The starting design was a 72-residue helical minibinder that sat with its first and third helices against an ArdA-like antirestriction protein. All structures and binding outcomes described here are computed predictions, not experimental measurements.

Target sequence: MTDKLFGRNVNGDPQTEDAWPDQDDPQILIDALDKVLALDEVEAVRWDQYTPSFNDGEPCRFSVHAVEVKLKNLVASEEGLETAEGRWYDEDEEIFLTSYDLYTYAENEQGGVDYDSKVYEVHGIQTKEIKETLDAFETVLDNKAHYAWLLANFGDPATVTASETDFDVEFCEHE

Starting binder sequence: GVSDEQREDLEHLARLLFYAQMRLQNENAYRIASIFEEMIENVESQESYKALKAILAILLESALAEVKRRKQ

A model of the two together, with the target as the first chain:
């Protein structure tokens, strides 16, 4: 193409190939979210959305991060709660779990860890379906085909907590 | 090849290692995590999967033992 932009040549190598794809119907995203929220043990789903401040010499891009789930019956004791990935929650803190927090590795017969055997249980709550459904939602959410809708409705940066009745949006700190 | 579940397993072990190394204040935690991220993306065989999983498990066990030792 030799067309000029308002009478001006565009020289160089504009990085337009990083533009988002055509956006999908947001109902697709909402349907995936509702499947997670419909699970009996699930109270809320949370994620961060922001443009990272650096990316090791690569362009910084708006993206979704830290997709997590809150379980209705999971509370920290007075001694607190440590997640499977080693994050700590005090008694009064709201607990959000990543997909990796939703299982542990089984104990082998020698008292060590069997890294080939997963246990999908968190404090008495069965988590296999929760993990599968959360992962399916994360796949849809972290699809550039919904980023315009996410940005327009929740902003950048944002932590978004979704429940049956609300989207609660807060400022998030990020790197 | 390597299944999505197998790749997820490697990613999980790498995340556990990273968090254990952060507890130990290991200055190389981010660099090690980045190296494993690249290795995991490029795993294409069952032999490579098993080898990488074994390496991650050994490093994770070592890091967790050190975390426990420091609590004493």
């Amino acid at each position: 193409m030799t067309d000029k932009l308002f009478g001006r040549n565009v020289n160089g190598d504009p990085q337009t190939e990083d533009a988002w794809p055509d956006q999908d119907d947001p109902q697709i995203l909402i349907d995936a979210l509702d499947k997670v929220l419909a699970l009996d043990e699930v109270e809320a789903v949370r994620w961060d959305q922001y443009t990272p401040s650096f990316n090791d010499g690569e362009p910084c891009r708006f993206s979704v991060h830290a997709v997590e789930v809150k379980l209705k019956n999971l509370v920290a004791s007075e001694e607190g709660l440590e997640t499977a990935e080693g994050r700590w929650y005090d008694e009064d803190e709201e607990i959000f779990l990543t997909s990796y927090d939703l299982y542990t590795y089984a104990e082998n017969e020698q008292g060590g860890v069997d890294y080939d055997s997963k246990v999908y249980e968190v404090h008495g709550i069965q988590t296999k379906e929760i993990k599968e459904t959360l992962d399916a939602f994360e796949t849809v959410l972290d699809n550039k085909a919904h980023y315009a809708w996410l940005l327009a409705n929740f902003g950048d940066p944002a932590t978004v907590t979704a429940s049956e009745t609300d989207f609660d949006v807060e400022f998030c700190e990020h790197e | 090849g390597v299944s999505d579940e197998q790749r997820e397993d490697l990613e999980h072990l790498a995340r556990l290692l990273f968090y254990a190394q952060m507890r130990l204040q290991n200055e190389n935690a981010y660099r090690i995590a980045s190296i494993f991220e690249e290795m995991i993306e490029n795993v294409e065989s069952q032999e490579s999967y098993k080898a990488l999983k074994a390496i991650l498990a050994i490093l994770l066990e070592s890091a967790l033992a050190e975390v426990k030792r420091r609590k004493q």

Helix 1 supplied most of the interface. At its middle, His12 lay against the target's Tyr100, Tyr103 and Tyr105, and Leu13 against the target's Tyr105 and Tyr115. Salt bridges flanked this aromatic patch: the binder's Glu5, Glu8 and Asp9 paired with target lysines, and its Arg15 and Arg23 with target glutamates. From helix 3, Lys53, Ala57, Leu60 and Glu61 gathered around the target's Tyr115. Each step edited the binder and was compared with the best design so far, which changed only when a variant was favored.

The first step, L13F in helix 1, was disfavored by the calculation. Leucine had rested against the target's Tyr105 and Tyr115, but with phenylalanine the binder could not be placed reliably. Both side chains are hydrophobic, so the larger, rigid ring probably fitted the space less well.

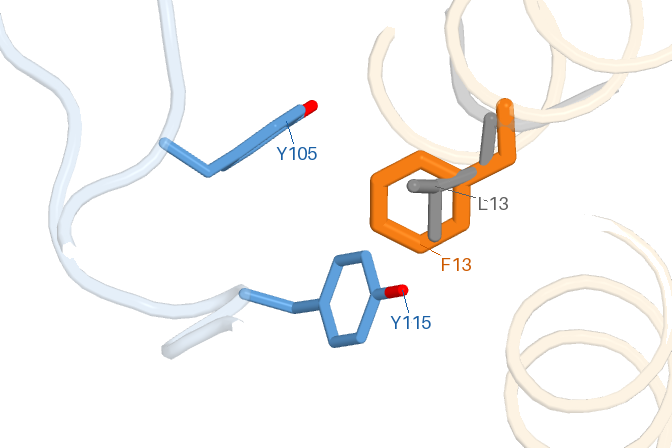
L13F beside target Tyr105 and Tyr115, with the old side chain in gray, the new one in orange and the target's residues in blue. Dashes in these pictures mark polar contacts in a single prediction; a bond that most other predictions lack is treated as absent in the text.

With L13I, the modelled interface was essentially unchanged. Isoleucine touched the same target tyrosines, although the binder's Glu61 lost its packing against target Tyr115. An aliphatic side chain of the same size seemed acceptable despite its different branching, and Leu13 stayed.

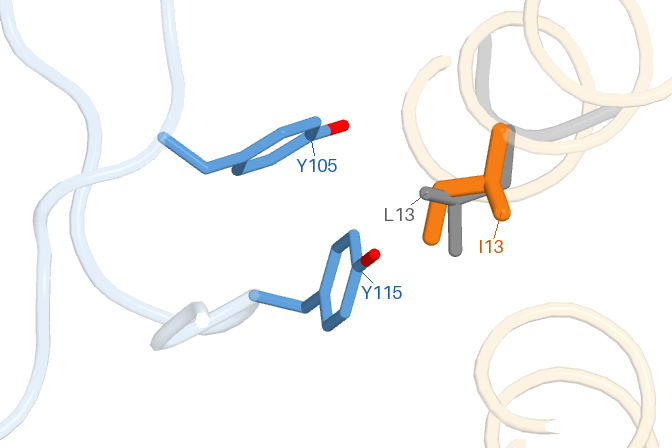
L13I shown with the target's Tyr105 and Tyr115.

R15E, also in helix 1, made the modelled interface deteriorate. Arg15 had formed a salt bridge with the target's Glu85 and leaned on its Tyr100, whereas the variant had no dependable pose. Reversing the charge presumably turned an attraction to that glutamate into a repulsion.

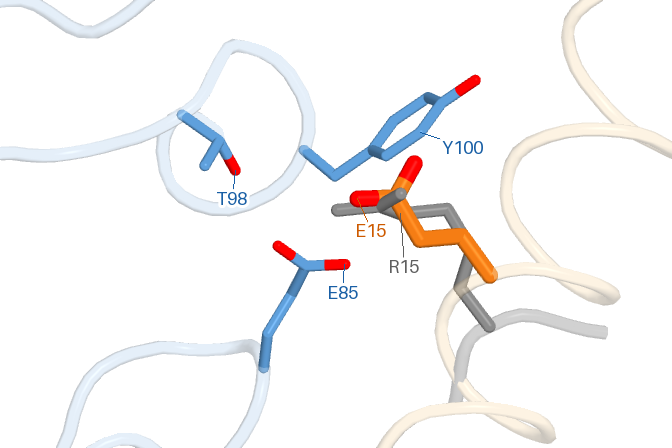
R15E near target residues Glu85, Thr98 and Tyr100.

L13E was strongly disfavored. Leucine's contacts with the target's Tyr105 and Tyr115 gave way to an uncertain placement of the binder. A carboxylate is costly to remove from water, and the faces of these rings would probably offer little in return.

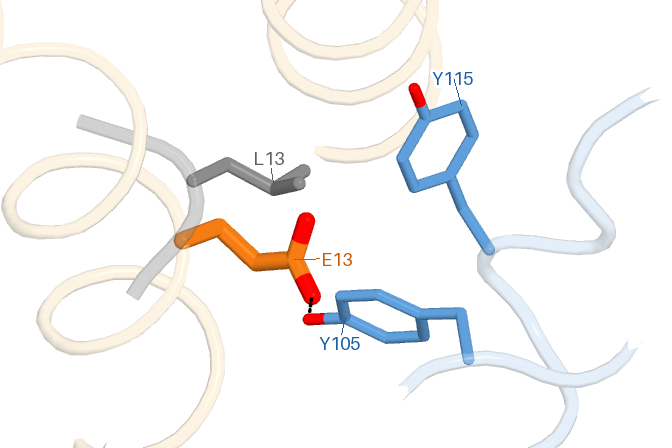
L13E next to Tyr105 and Tyr115 of the target.

After L13K, the modelled interface deteriorated sharply. No trustworthy pose showed lysine taking over leucine's packing on the target's Tyr105 and Tyr115. Since both signs of charge fared badly, the likely problem was charge itself in a spot suited to hydrocarbon.

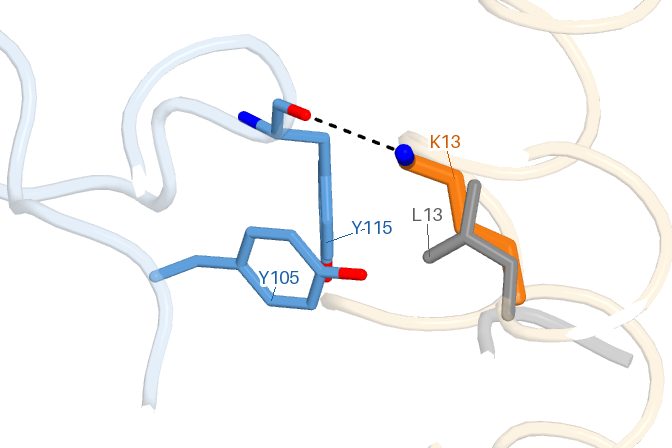
L13K with target Tyr105 and Tyr115 alongside.

Y19I, farther along helix 1, left the modelled interface about level and was not kept. Isoleucine lay against the target's Glu85 as tyrosine had, suggesting that this contact needed neither an aromatic ring nor a hydroxyl group.

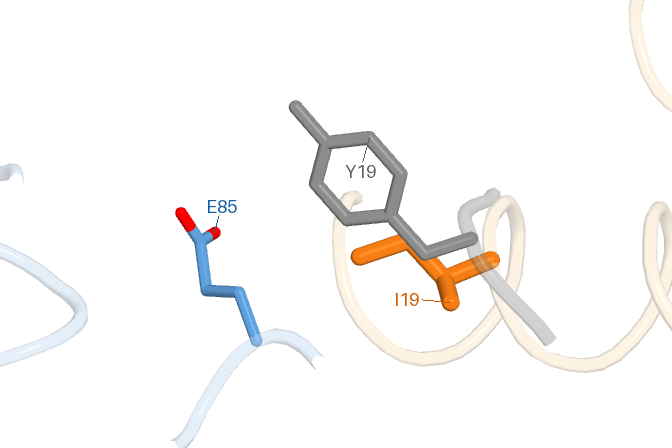
Y19I beside the target's Glu85.

L13R was heavily disfavored by the calculation. Where leucine had nestled against the target's Tyr105 and Tyr115, arginine had no reliable position. Its guanidinium group can stack on aromatic rings in other settings, but here its charge and length apparently outweighed any such benefit.

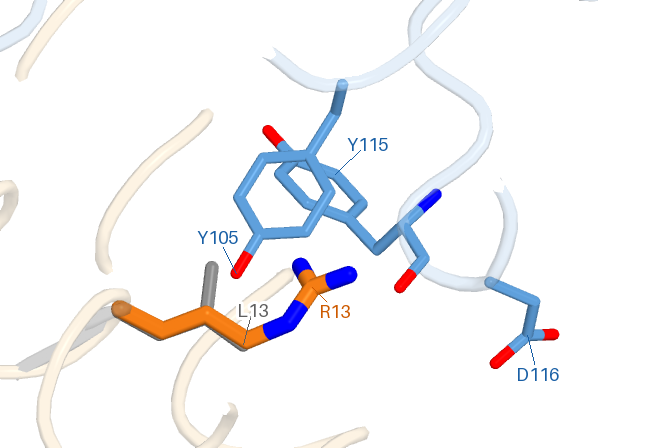
The L13R variant laid onto the earlier design's pose, with target Tyr105, Tyr115 and Asp116.

D9W, early in helix 1, brought a large deterioration in the modelled interface. Asp9 had made a salt bridge with the target's Lys118, and the tryptophan variant could not be positioned with confidence. Losing the charge pair, adding a bulky ring, or both could have been responsible.

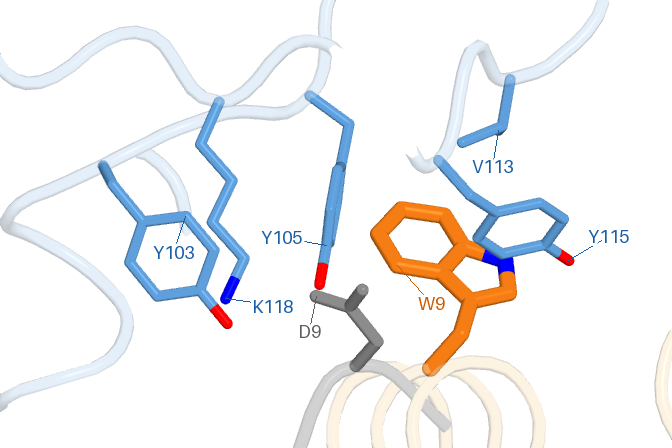
D9W among target residues Tyr103, Tyr105, Val113, Tyr115 and Lys118.

R23K, at the far end of helix 1, was neither favored nor disfavored. Lysine preserved the salt bridge to the target's Glu82 and added packing and a backbone hydrogen bond at its Gly86. The binder's Arg15 and Tyr19 also gained packing on target Glu85 and Arg87, respectively. The extra contacts brought no computed advantage, so Arg23 remained.

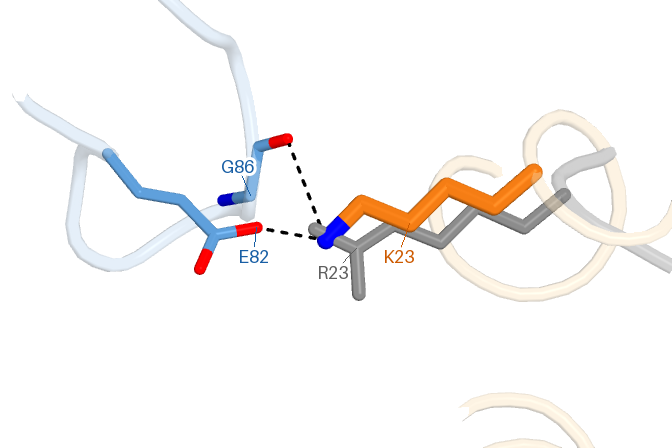
R23K with the target's Glu82 and Gly86.

With R15Y, the modelled interface deteriorated. Arginine had engaged the target's Glu85 and Tyr100, while the variant's pose was uncertain. Tyrosine might pack against another ring but cannot form a salt bridge, so this result, like R15E, pointed to a role for the positive charge.

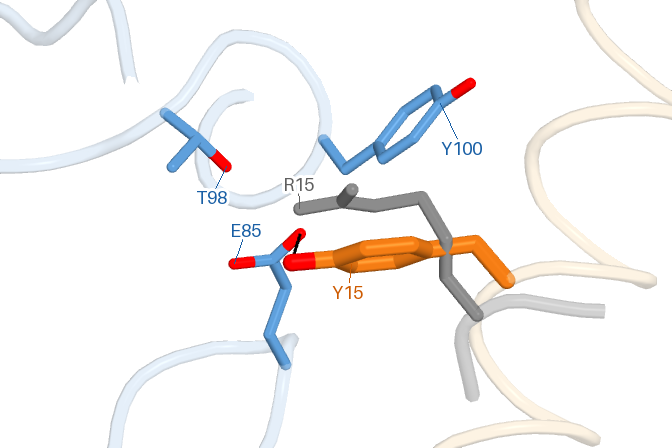
R15Y shown with Glu85, Thr98 and Tyr100 of the target.

Y19G made no appreciable difference to the modelled interface and was not carried forward. Glycine gave up tyrosine's packing on the target's Glu85 and made no persistent contact of its own. That the whole side chain could go implied that it contributed little.

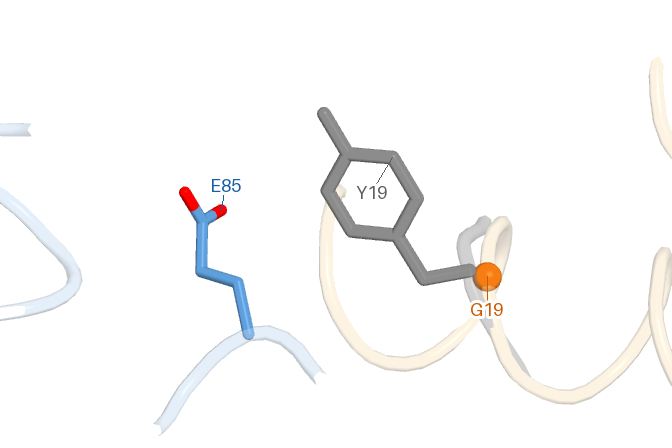
Y19G near target Glu85.

H12F, in the middle of helix 1, was disfavored. Histidine had lain against the target's Tyr100, Tyr103 and Tyr105 and hydrogen-bonded to Tyr103 and Tyr105; with phenylalanine, no convincing pose emerged. The edit kept a ring but removed its nitrogens, suggesting that this site needed polar interactions as well as packing.

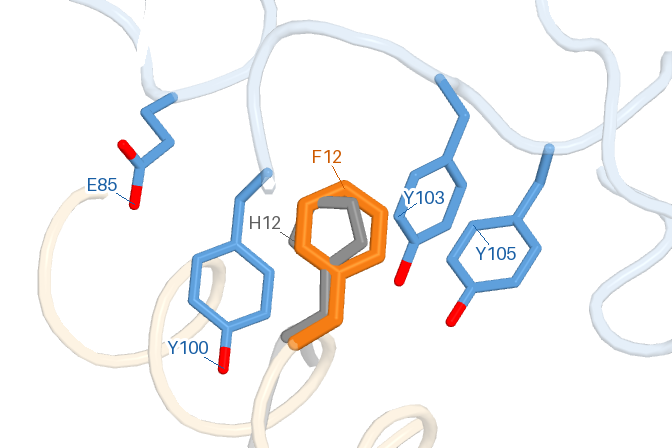
H12F amid the target's Glu85, Tyr100, Tyr103 and Tyr105.

In helix 3, E61L caused the modelled interface to deteriorate. Glu61 had rested against the target's Tyr115, and the leucine variant lacked a reliable placement. That contact does not explain the result, since leucine can also pack on a ring, though a polar side chain may suit the position better.

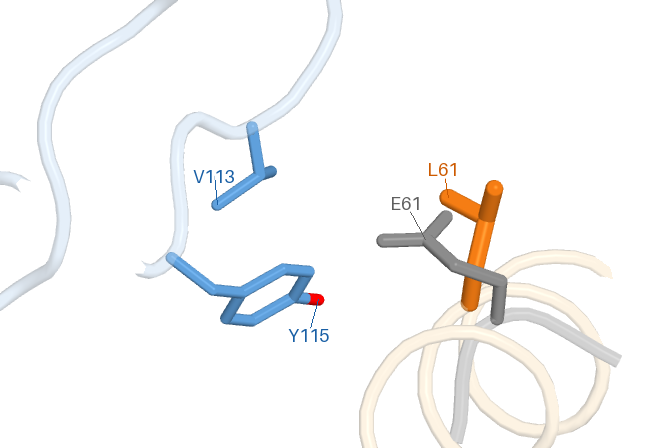
E61L beside target Val113 and Tyr115.

H12K improved the modelled interface and became the best design so far. Lysine retained histidine's packing against the target's Tyr100, Tyr103 and Tyr105, but its hydrogen bonds went to the backbone of Tyr100 and Tyr103. The binder's Glu11 also gained packing on target Tyr100. Lysine plausibly met both needs of the site, laying its carbon chain along the rings while its amino group reached backbone carbonyls.

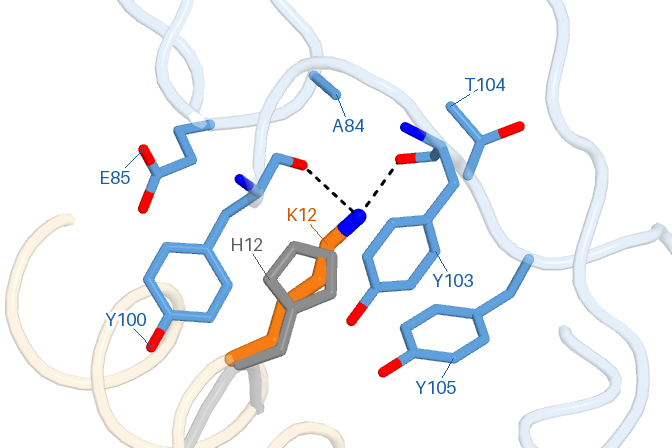
H12K with target residues Ala84, Glu85, Tyr100, Tyr103, Thr104 and Tyr105.

A57I, added in helix 3 of the H12K design, was strongly favored and carried forward. Alanine had already touched the target's Tyr115, and isoleucine kept that partner, probably covering more of the ring than a methyl group could. Helix 1 gained contacts too: Glu8 hydrogen-bonded to target Tyr103, Arg15 packed against target Glu85, and Tyr19 against target Arg87. A fuller fit on helix 3 may therefore have helped seat the whole binder.

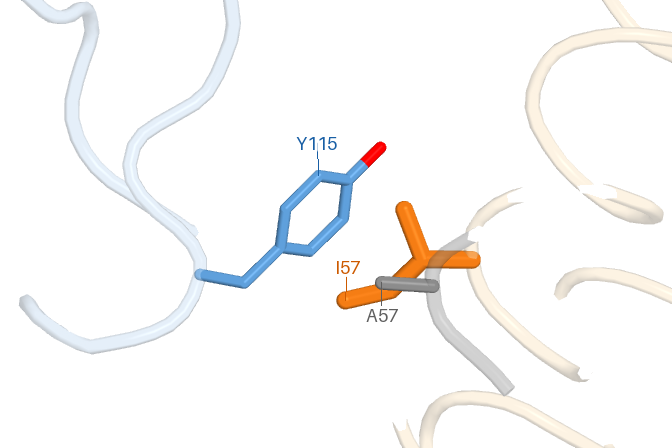
A57I next to the target's Tyr115.

When L16M was made in helix 1 of H12K+A57I, the modelled interface improved, and the edit was kept. Methionine lay against the target's Glu85 just as leucine had, so the contacts alone do not account for the gain. Its flexible, unbranched chain may have followed the surface more closely.

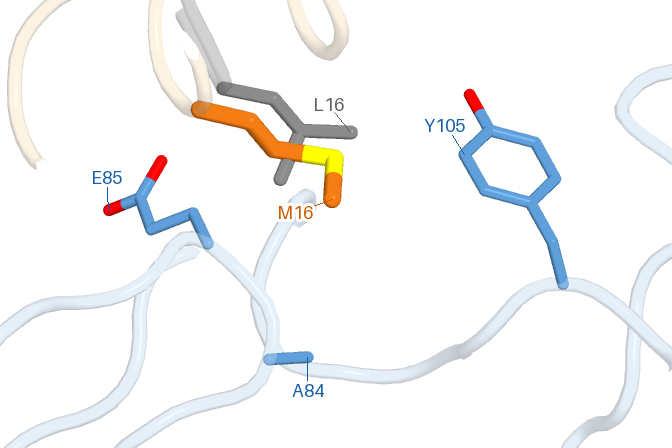
L16M near Ala84, Glu85 and Tyr105 of the target.

E11R, in helix 1 of H12K+A57I+L16M, left the modelled interface much as it was and was not adopted. Arginine still leaned on the target's Tyr100 but lacked glutamate's hydrogen bond to it. Neither that bond nor the sign of the charge appeared decisive.

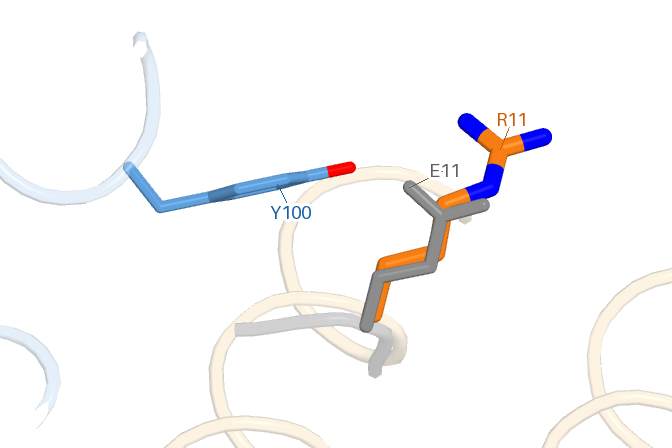
E11R alongside target Tyr100.

M16K was disfavored relative to the best design so far, and Met16 stayed. Lysine maintained the packing on the target's Glu85 and added a hydrogen bond to the backbone of its Ala84, but the binder's Glu8 lost its hydrogen bond to target Tyr103. No salt bridge formed with the nearby glutamate, so the new charge may not have repaid the cost of partly leaving water.

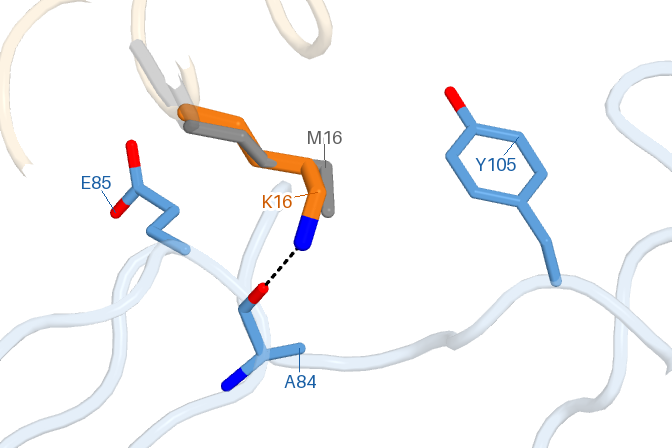
M16K shown with the target's Ala84, Glu85 and Tyr105.

The best design overall was H12K+L16M+A57I. The calculation favored it over the start by a wide margin, and its interface was predicted with confidence.

Final binder sequence: GVSDEQREDLEKLARMLFYAQMRLQNENAYRIASIFEEMIENVESQESYKALKAILIILLESALAEVKRRKQ

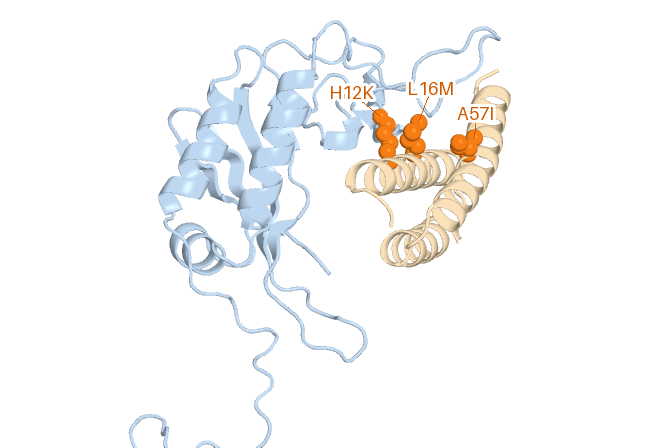
The whole final complex, with the target in pale blue, the binder in pale orange and the side chains changed by H12K+L16M+A57I as orange spheres.

Taken together, the predictions favored a binder that fitted closely against the target's Tyr100, Tyr103, Tyr105 and Tyr115, chiefly through binder positions 12, 13 and 57. Position 12 did best with lysine, which combined packing with hydrogen bonds to the target backbone. Position 13 called for a medium aliphatic side chain, leucine or isoleucine, and position 57 strongly preferred isoleucine to alanine. Nearby, position 16 did best with flexible, nonpolar methionine, even against the target's acidic Glu85.

Around that core, the predictions favored keeping the binder's Asp9 opposite target Lys118, its Arg15 opposite target Glu85, and its Glu61 beside target Tyr115, to which it hydrogen-bonded in the final model. Binder positions 11 and 19 tolerated the edits tried, and position 23 accepted lysine in place of arginine. The changes to avoid were, above all, a charge at position 13 or tryptophan at 9, followed by phenylalanine at 12 or 13, glutamate or tyrosine at 15, lysine at 16 and leucine at 61.